# Shaping an antibody Fv against an ASCH domain protein

The starting design is an antibody Fv modelled against an ASCH domain-containing protein from Rhizobiaceae.

Target: MTQEIGLAEQFIPLINAGVKTATVRMGRRRYEIGPAELVTRKTRIPIMIEHVSFRQFSELTEQDAKLDGFAHRDELLQTLQTFYPSIELSSPVTIVRFIRV

Starting design: VH: EVQLVESGGGLVQPGGSLRLSCAASGFTSSSAPIHWVRQAPGKGLEWVASISRLLDSTYYADSVKGRFTISADTSKNTAYLQMNSLRAEDTAVYYCARKESPDFEYWGQGTLVTVSS VL: DIQMTQSPSSLSASVGDRVTITCRASQRGNPGDFFAWYQQKPGKAPKLLIYSADDLASGVPSRFSGSRSGTDFTLTISSLQPEDFATYYCQQQYAPGSATFGQGTKVEIK

In silico complex, binder last:
Amino acid sequence: MTQEIGLAEQFIPLINAGVKTATVRMGRRRYEIGPAELVTRKTRIPIMIEHVSFRQFSELTEQDAKLDGFAHRDELLQTLQTFYPSIELSSPVTIVRFIRV
Amino acid sequence: EVQLVESGGGLVQPGGSLRLSCAASGFTSSSAPIHWVRQAPGKGLEWVASISRLLDSTYYADSVKGRFTISADTSKNTAYLQMNSLRAEDTAVYYCARKESPDFEYWGQGTLVTVSS
Amino acid sequence: DIQMTQSPSSLSASVGDRVTITCRASQRGNPGDFFAWYQQKPGKAPKLLIYSADDLASGVPSRFSGSRSGTDFTLTISSLQPEDFATYYCQQQYAPGSATFGQGTKVEIK
């Protein structure tokens, strides 16, 4: 019963390079600190969740973007709108910070 | 029923203007980006412009930048493409498109714009 | 200044053939960029087939598949059916919000 976090295949290189150490999900999602897996259609990547925090979508920062593997906040926000077309400025989001094991 | 309907196409002389409309109905959210894509007769697809009202952002292809303006009216669930300084090469069917989810994208039927003397 | 170069521009094939269409981006995009494949039949709007490089869109048959290697993207139809004769377009959607289509590949009956 290991926790699973979905990951789009395009982000695997950023995980492997160590530049993506966080992920953002729409909603207030429950995650426990400890073992988990990033899951794509083809691959499972073991991780250790180290921190879980909540923000409104509008409150995401440049640092949140960099930890998620983006150069700028606007790239993070546009990408989230693409994954979650119904997202609003006040929508809750969950930030999961992790290390690869 | 989810629908996108384009309107406002027609015949216009070079240098003229037209405003296209993309009316949306049945979508669960009004915040998803709306895109304009055109197709010249016998040619391929060309992205023209996009608007994200959520992020207060507009984006344009280089070929139309400075001449076309995309906008939206939330109260009418309608996006607009104002086309100024029209040229013969702007002749195309203009589609609007919008995602309901990452795996499902709606397109309108298209509206024909002909720029000719 | 990003371009999508699609190959071939047309091909002829028989029902049951495996068909492969490729698309190359002129540069590596941003991490949030999406890559898509569309099918278009004459007189109709395009239909989304593949999003995020290799995910099937809603209602698309499993004989369609997509793949990515660096800046190279591939659409494969494992066993061509009569309804698959159409023009196919690749598209890269660039964060924060622009997009570029390939020039198209017409798949014709042999």
């Amino acid at each position: 019963m290991t926790q699973e976090i979905g990951l789009a295949e395009q982000f695997i290189p950023l995980i492997n390079a160590g530049v993506k150490t966080a992920t953002v999900r729409m909603g207030r999602r429950r995650y426990e600190i400890g073992p988990a897996e990033l899951v794509t259609r083809k691959t499972r990547i073991p991780i250790m969740i180290e921190h879980v925090s909540f923000r409104q979508f509008s409150e995401l920062t440049e640092q949140d973007a960099k930890l998620d593997g983006f150069a700028h906040r606007d790239e993070l926000l546009q990408t989230l709108q693409t994954f979650y077309p119904s997202i609003e400025l006040s929508s809750p989001v969950t930030i999961v910070r992790f290390i690869r094991v | 029923e989810v629908q996108l309907v384009e309107s406002g196409g027609g015949l216009v002389q070079p240098g003229g203007s037209l405003r296209l409309s993309c009316a949306a109905s049945g979508f669960t959210s009004s915040s998803a980006p709306i895109h304009w894509v055109r197709q010249a007769p016998g040619k391929g697809l060309e992205w023209v412009a996009s608007i994200s009202r959520l992020l207060d952002s507009t984006y344009y292809a280089d070929s139309v930048k400075g001449r076309f303006t995309i906008s939206a009216d939330t109260s009418k669930n309608t996006a607009y493409l104002q086309m100024n300084s029209l040229r013969a090469e702007d002749t195309a069917v203009y589609y609007c498109a919008r995602k309901e989810s990452p795996d499902f994208e709606y397109w309108g039927q298209g509206t024909l714009v002909t720029v000719s003397s | 200044d990003i371009q999508m170069t699609q190959s071939p521009s047309s091909l002829s094939a028989s029902v049951g053939d495996r068909v492969t269409i490729t698309c190359r981006a002129s540069q590596r995009g941003n991490p949030g960029d999406f890559f898509a494949w569309y099918q278009q039949k004459p007189g109709k709007a395009p239909k989304l087939l593949i999003y995020s490089a290799d995910d099937l869109a809603s209602g698309v048959p499993s004989r369609f598949s997509g793949s990515r290697s660096g800046t190279d993207f591939t659409l494969t139809i494992s066993s061509l059916q009569p309804e698959d004769f159409a023009t196919y377009y690749c598209q890269q959607q660039y964060a924060p919000g622009s997009a570029t289509f390939g020039q198209g590949t017409k798949v014709e009956i042999k």

All structures and binding outcomes here are computed, not measured. H: and L: mark the binder's heavy and light chains, and unprefixed residues belong to the target. Numbering runs sequentially along each chain rather than following an antibody scheme.

The heavy chain covers a target helix and the loop after it, from Leu77 to Leu89, with H:Leu54 and H:Leu55 supplying nonpolar contacts and H:Ser31 and H:Ser52 hydrogen-bonding to Gln81. On the light chain, L:Pro31 rests against Phe11, Leu14 and Phe70, L:Phe34 meets Thr82 and Phe83, and L:Asp55 forms a salt bridge with Arg41.

Each mutant is built on and compared with the working design, the best one so far.

## 1. L:D33T and L:P96L

Q: Is this mutant a predicted improvement or a regression from the starting design?

A: An improvement, and it becomes the working design. In CDR-L1, L:Thr33 sheds a negative charge but keeps the backbone hydrogen bond to Gln10. In CDR-L3, L:Pro96 lay against Gln78 and made a backbone hydrogen bond to it, whereas leucine only grazes Gln78, Gln81 and Thr82. Nearby, L:Phe34 gains Thr79 and L:Ala95 gains Gln78. The loops may settle better, but neither change can be credited alone.

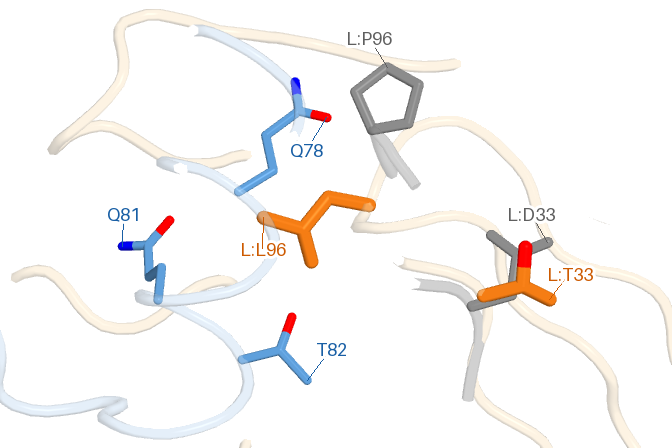
L:P96L and L:D33T, with the old binder laid onto the new pose and Gln78, Gln81 and Thr82 drawn; old side chains are gray, new ones orange and target residues blue. Each close-up shows one of several predicted models, with close polar atoms joined by dashes; a bond that most other predictions lack is treated as absent in the text.

## 2. H:P102I

Q: How would predicted binding shift if CDR-H3 took on H:P102I?

A: It would probably strengthen, so the change is kept. Proline touched Phe83 and Pro85, while isoleucine lies against Thr82 and Phe83, and L:Phe34 also picks up Gln10. A branched aliphatic side chain plausibly fits the end of this helix better than proline's compact ring.

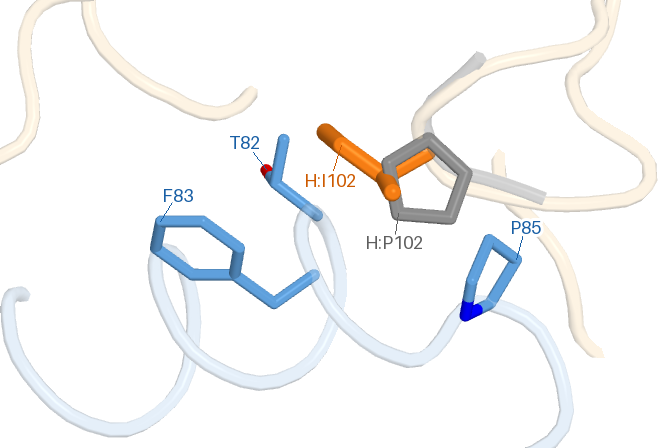
H:P102I beside Thr82, Phe83 and Pro85.

## 3. H:I102F

Q: Would H:I102F be expected to bind more weakly than the working design, or more strongly?

A: More weakly, most likely, so isoleucine stays. Both side chains meet Thr82 and Phe83, so the contacts alone do not explain the drop. A broad, rigid ring may fit this spot less comfortably.

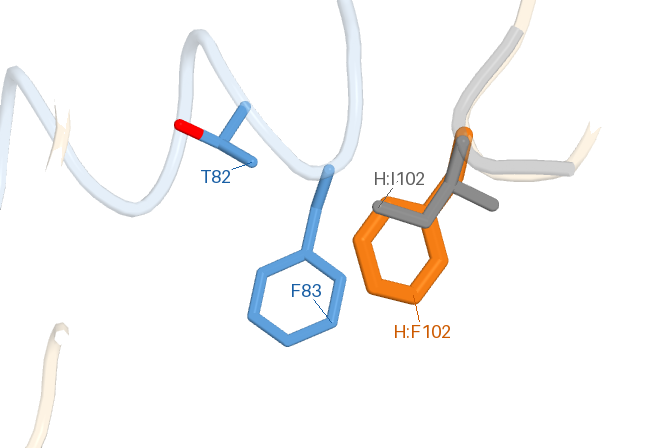
H:I102F beside Thr82 and Phe83.

## 4. H:F104E

Q: Does H:F104E compromise predicted binding?

A: It doesn't; it strengthens it, and the change joins the working design. Neither phenylalanine nor glutamate at this CDR-H3 position touches the target consistently, so contacts offer no explanation. An indirect effect on loop shape or charge is possible.

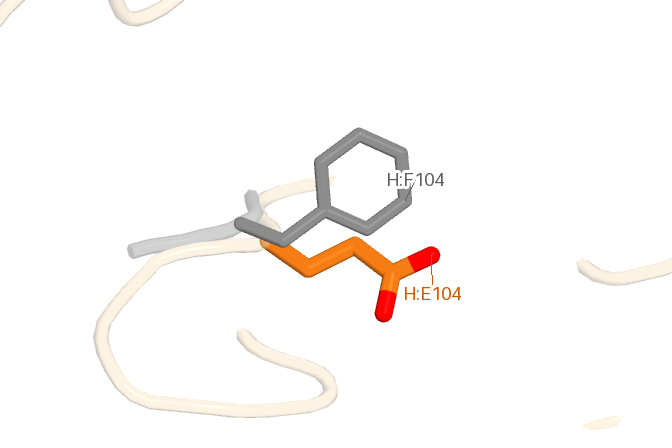
H:F104E, with no target residue close enough to be drawn.

## 5. H:S52N

Q: In modelled binding, is H:S52N an improvement or a regression?

A: Neither; it performs on par, and serine stays. Asparagine preserves the hydrogen bond from CDR-H2 to Gln81, which suggests that either small polar residue can serve. Other contacts reshuffle: H:Leu55 loses Phe57, for example, while L:Leu96 gains Glu75 and a backbone hydrogen bond to Gln78.

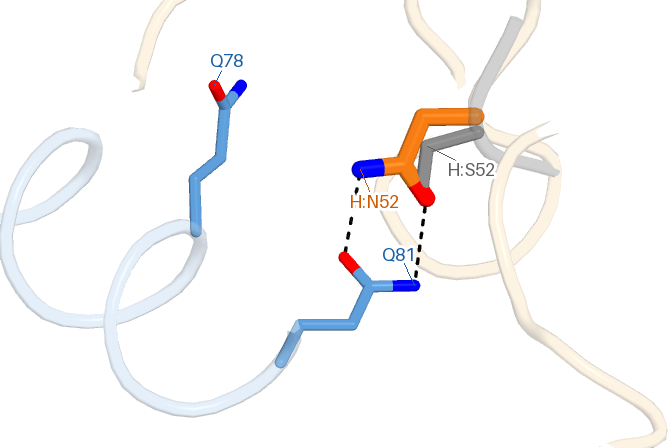
H:S52N beside Gln78 and Gln81.

## 6. H:K99S

Q: How would computed binding respond to H:K99S?

A: It would probably not shift, and lysine stays. Serine touches Pro85 from CDR-H3 just as lysine does, although H:Ile102 loses Thr82. Lysine's length and positive charge appear dispensable here.

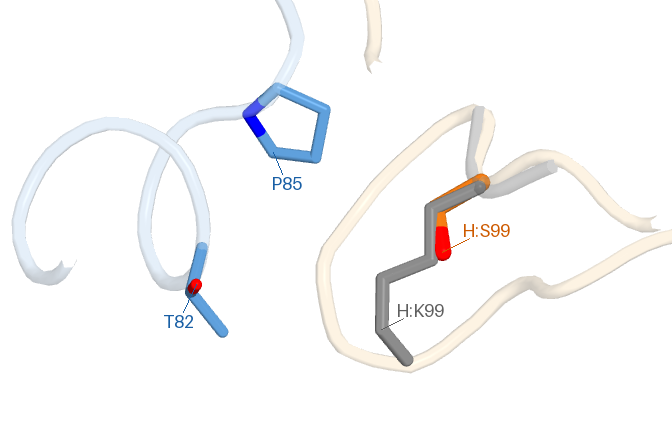
H:K99S with Thr82 and Pro85.

## 7. L:P31E

Q: Would the L:P31E mutant be predicted to bind more weakly or more strongly?

A: Far more weakly, so proline stays. Glutamate keeps the backbone hydrogen bond to Gln10, still meets Phe11, Leu14 and Phe70, and even adds Gly69. But this patch is hydrophobic, and pressing a carboxylate into it probably costs hydration with nothing to offset the charge. Proline may also stiffen CDR-L1. More contacts need not mean better chemistry.

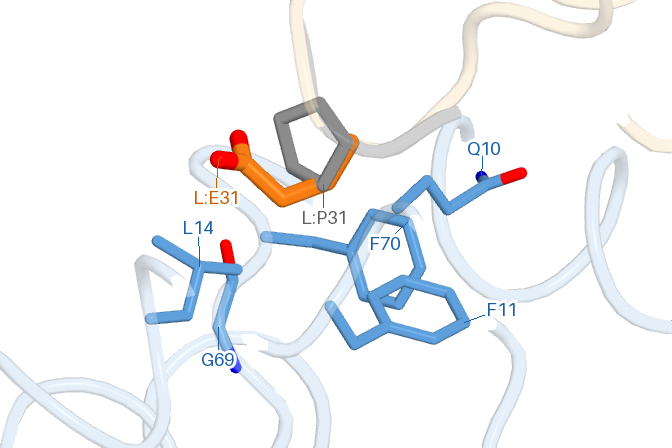
L:P31E among Gln10, Phe11, Leu14, Gly69 and Phe70.

## 8. H:A32S

Q: Is H:A32S expected to compromise binding?

A: No, predicted binding is intact, though no better, and alanine stays. Both small residues sit against Pro85 from CDR-H1. The added hydroxyl finds no hydrogen-bond partner on the target and seems simply to be tolerated.

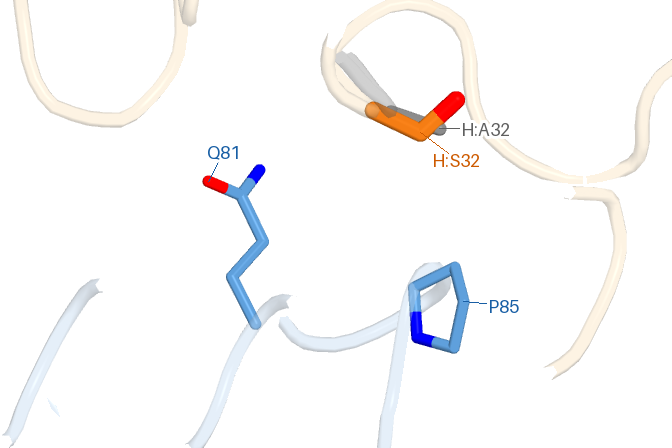
H:A32S with Gln81 and Pro85.

## 9. H:I102P and L:L96N

Q: Is this pair a predicted improvement or a regression from the working design?

A: A large regression, and both changes are dropped. H:Pro102 touches Pro85 but gives up isoleucine's hold on Thr82 and Phe83. L:Asn96 replaces leucine's packing against Gln78 with a backbone hydrogen bond. L:Tyr94 loses Glu75 and L:Ala95 loses Gln78, while H:Ser31 gains a hydrogen bond to the Ile87 backbone. Mutant 2 makes the return to proline a likely cause, but this pair alone cannot prove it.

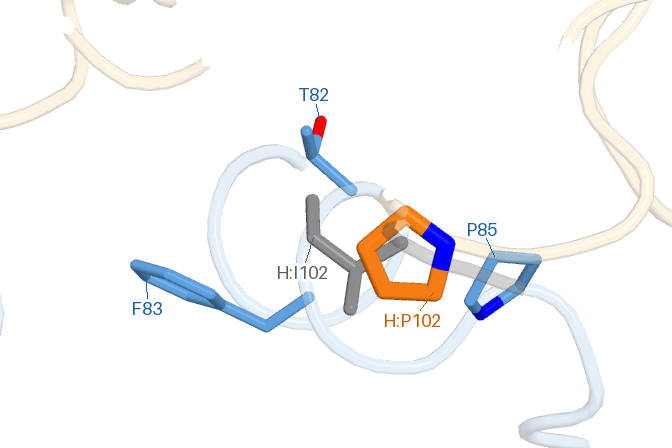
H:I102P beside Thr82, Phe83 and Pro85.

## 10. L:F34Y

Q: How would predicted binding shift if the binder took on L:F34Y?

A: It would likely weaken, so phenylalanine stays. That CDR-L1 ring nestles among Gln10, Thr79, Thr82 and Phe83, whereas tyrosine retains only Thr82. L:Tyr94 also loses its hydrogen bond and packing with Glu75. The site may lack room or a polar partner for the hydroxyl, displacing the ring.

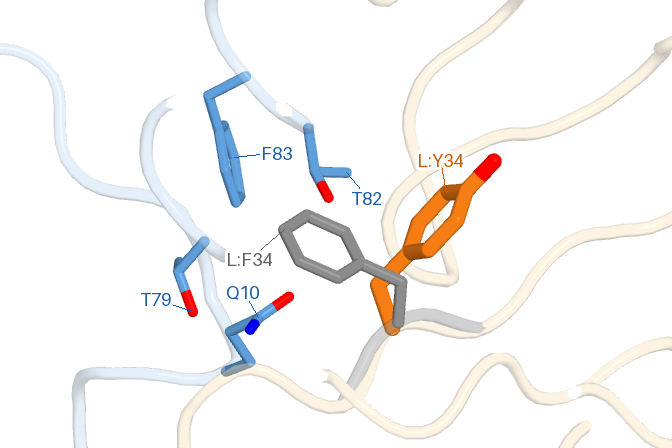
L:F34Y with Gln10, Thr79, Thr82 and Phe83.

## 11. H:L55Y

Q: Would H:L55Y give weaker or stronger modelled binding than the working design?

A: Much weaker, most likely, and leucine stays. From CDR-H2, leucine fits against Phe57, Leu77, Gln78 and Gln81; tyrosine keeps only Leu77 and reaches Leu89 instead. H:Ser31 and H:Pro33 both lose Gln81, and L:Asp54 loses its backbone hydrogen bond to Arg41. Such scattered losses suggest that the larger ring disturbs the whole fit.

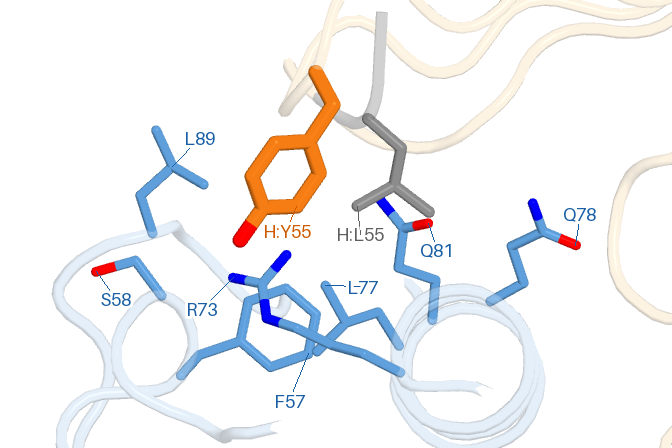
H:L55Y with Phe57, Leu77, Gln78, Gln81 and Leu89.

## 12. H:L54V and H:I102M

Q: Do these changes compromise computed binding?

A: No, it holds about level, and the working design stands. H:Val54, shorter than leucine, keeps Glu88 and Leu89 but lets go of Gln81 and Ile87. H:Met102 covers Thr82 and Phe83 as isoleucine does, and H:Ser31 gains hydrogen bonds to the Pro85 and Ser86 backbone. Both positions may accept other non-aromatic hydrophobic residues, though a gain could be masking a loss.

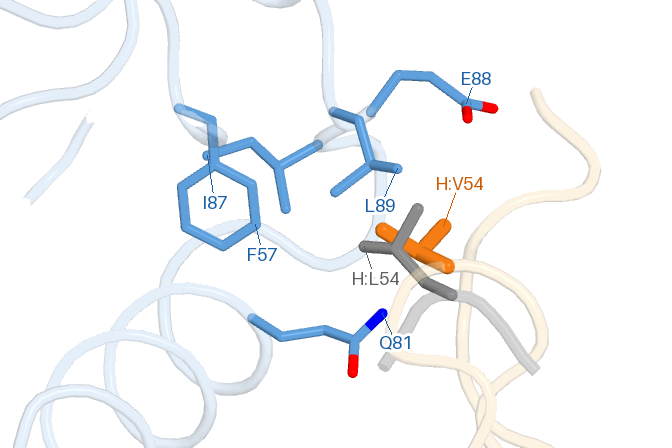
H:L54V with Gln81, Ile87, Glu88 and Leu89.

## 13. H:S52L and L:D55W

Q: In predicted binding, is this mutant an improvement or a regression?

A: A regression, so neither change is kept. H:Leu52 touches Gln78 but cannot make serine's hydrogen bond to Gln81. In CDR-L2, L:Trp55 leans on Arg41 where aspartate formed a salt bridge. H:Leu55 also loses Phe57 and Gln81, though H:Leu54 picks up Phe57. Trading polar pairings for bulk probably hurts, but the cost cannot be assigned to either change.

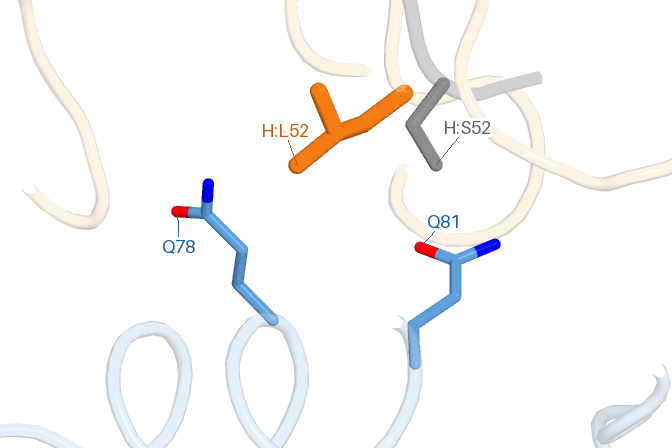
H:S52L beside Gln78 and Gln81.

## 14. L:L96N

Q: How would predicted binding shift with L:L96N alone?

A: It would probably not shift, and leucine stays. Asparagine again swaps packing against Gln78 for a backbone hydrogen bond. L:Tyr94 loses Glu75, while L:Ala95 now touches Glu75 and makes a backbone hydrogen bond to Gln78. CDR-L3 seems able to meet this polar surface in more than one way, which points to H:I102P as the main liability in mutant 9.

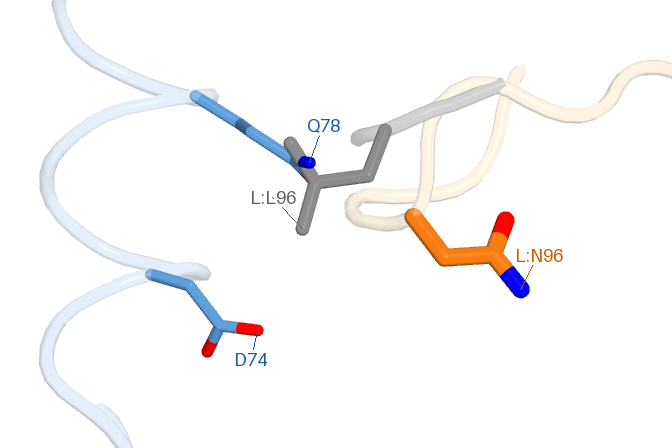
L:L96N with Asp74 and Gln78.

## 15. L:D54N

Q: Would L:D54N be expected to bind more weakly than the working design, or more strongly?

A: Probably neither; they are roughly equal, and aspartate stays. This CDR-L2 residue makes a backbone hydrogen bond to Arg41 but sits near the like-charged Glu9. Asparagine only brushes both, and L:Tyr94 loses its packing against Glu75. Relief from repulsion may offset the lost hydrogen bond.

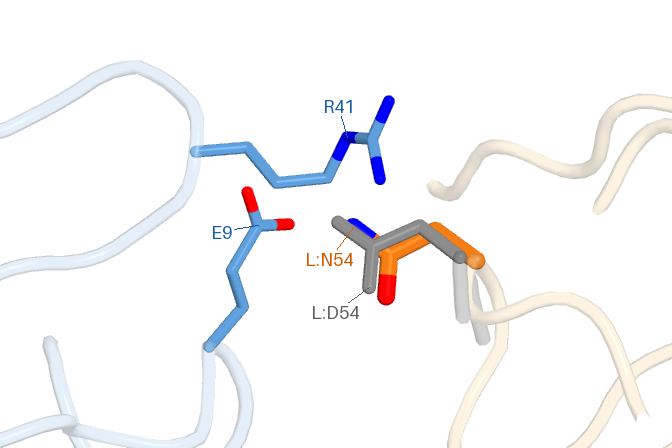
L:D54N with Glu9 and Arg41.

## The resulting design

The best design is mutant 4, carrying L:D33T, L:P96L, H:P102I and H:F104E. Its predicted binding is far better than the starting design's, and its interface is modelled with confidence.

Final design: VH: EVQLVESGGGLVQPGGSLRLSCAASGFTSSSAPIHWVRQAPGKGLEWVASISRLLDSTYYADSVKGRFTISADTSKNTAYLQMNSLRAEDTAVYYCARKESIDEEYWGQGTLVTVSS VL: DIQMTQSPSSLSASVGDRVTITCRASQRGNPGTFFAWYQQKPGKAPKLLIYSADDLASGVPSRFSGSRSGTDFTLTISSLQPEDFATYYCQQQYALGSATFGQGTKVEIK

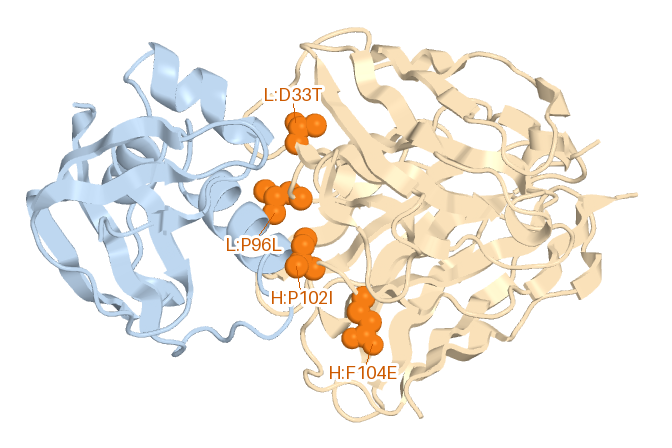
The whole final complex, with the target pale blue, the binder pale orange and side chains that differ from the start as orange spheres.

## What this target wants

The predictions favor closely fitted nonpolar side chains at the main packing sites: L:Pro31 against Phe11, Leu14 and Phe70, L:Phe34 and H:Ile102 around Thr82 and Phe83, and H:Leu55 against Phe57 and Leu77. H:Leu54 extends this cover to Ile87 and Leu89.

They also favor a small hydrogen-bonding residue at H:52 for Gln81 and, less certainly, aspartate at L:55 for Arg41. Glutamate outperforms phenylalanine at H:104 without steady target contact, while the value of L:Thr33 is never isolated. H:32, H:99, L:54 and L:96 each tolerate the polar replacement tried alone.

The predictions argue against glutamate at L:31, tyrosine at L:34 or H:55, proline or phenylalanine at H:102, and replacing the polar residues at H:52 and L:55 together with bulky hydrophobic ones.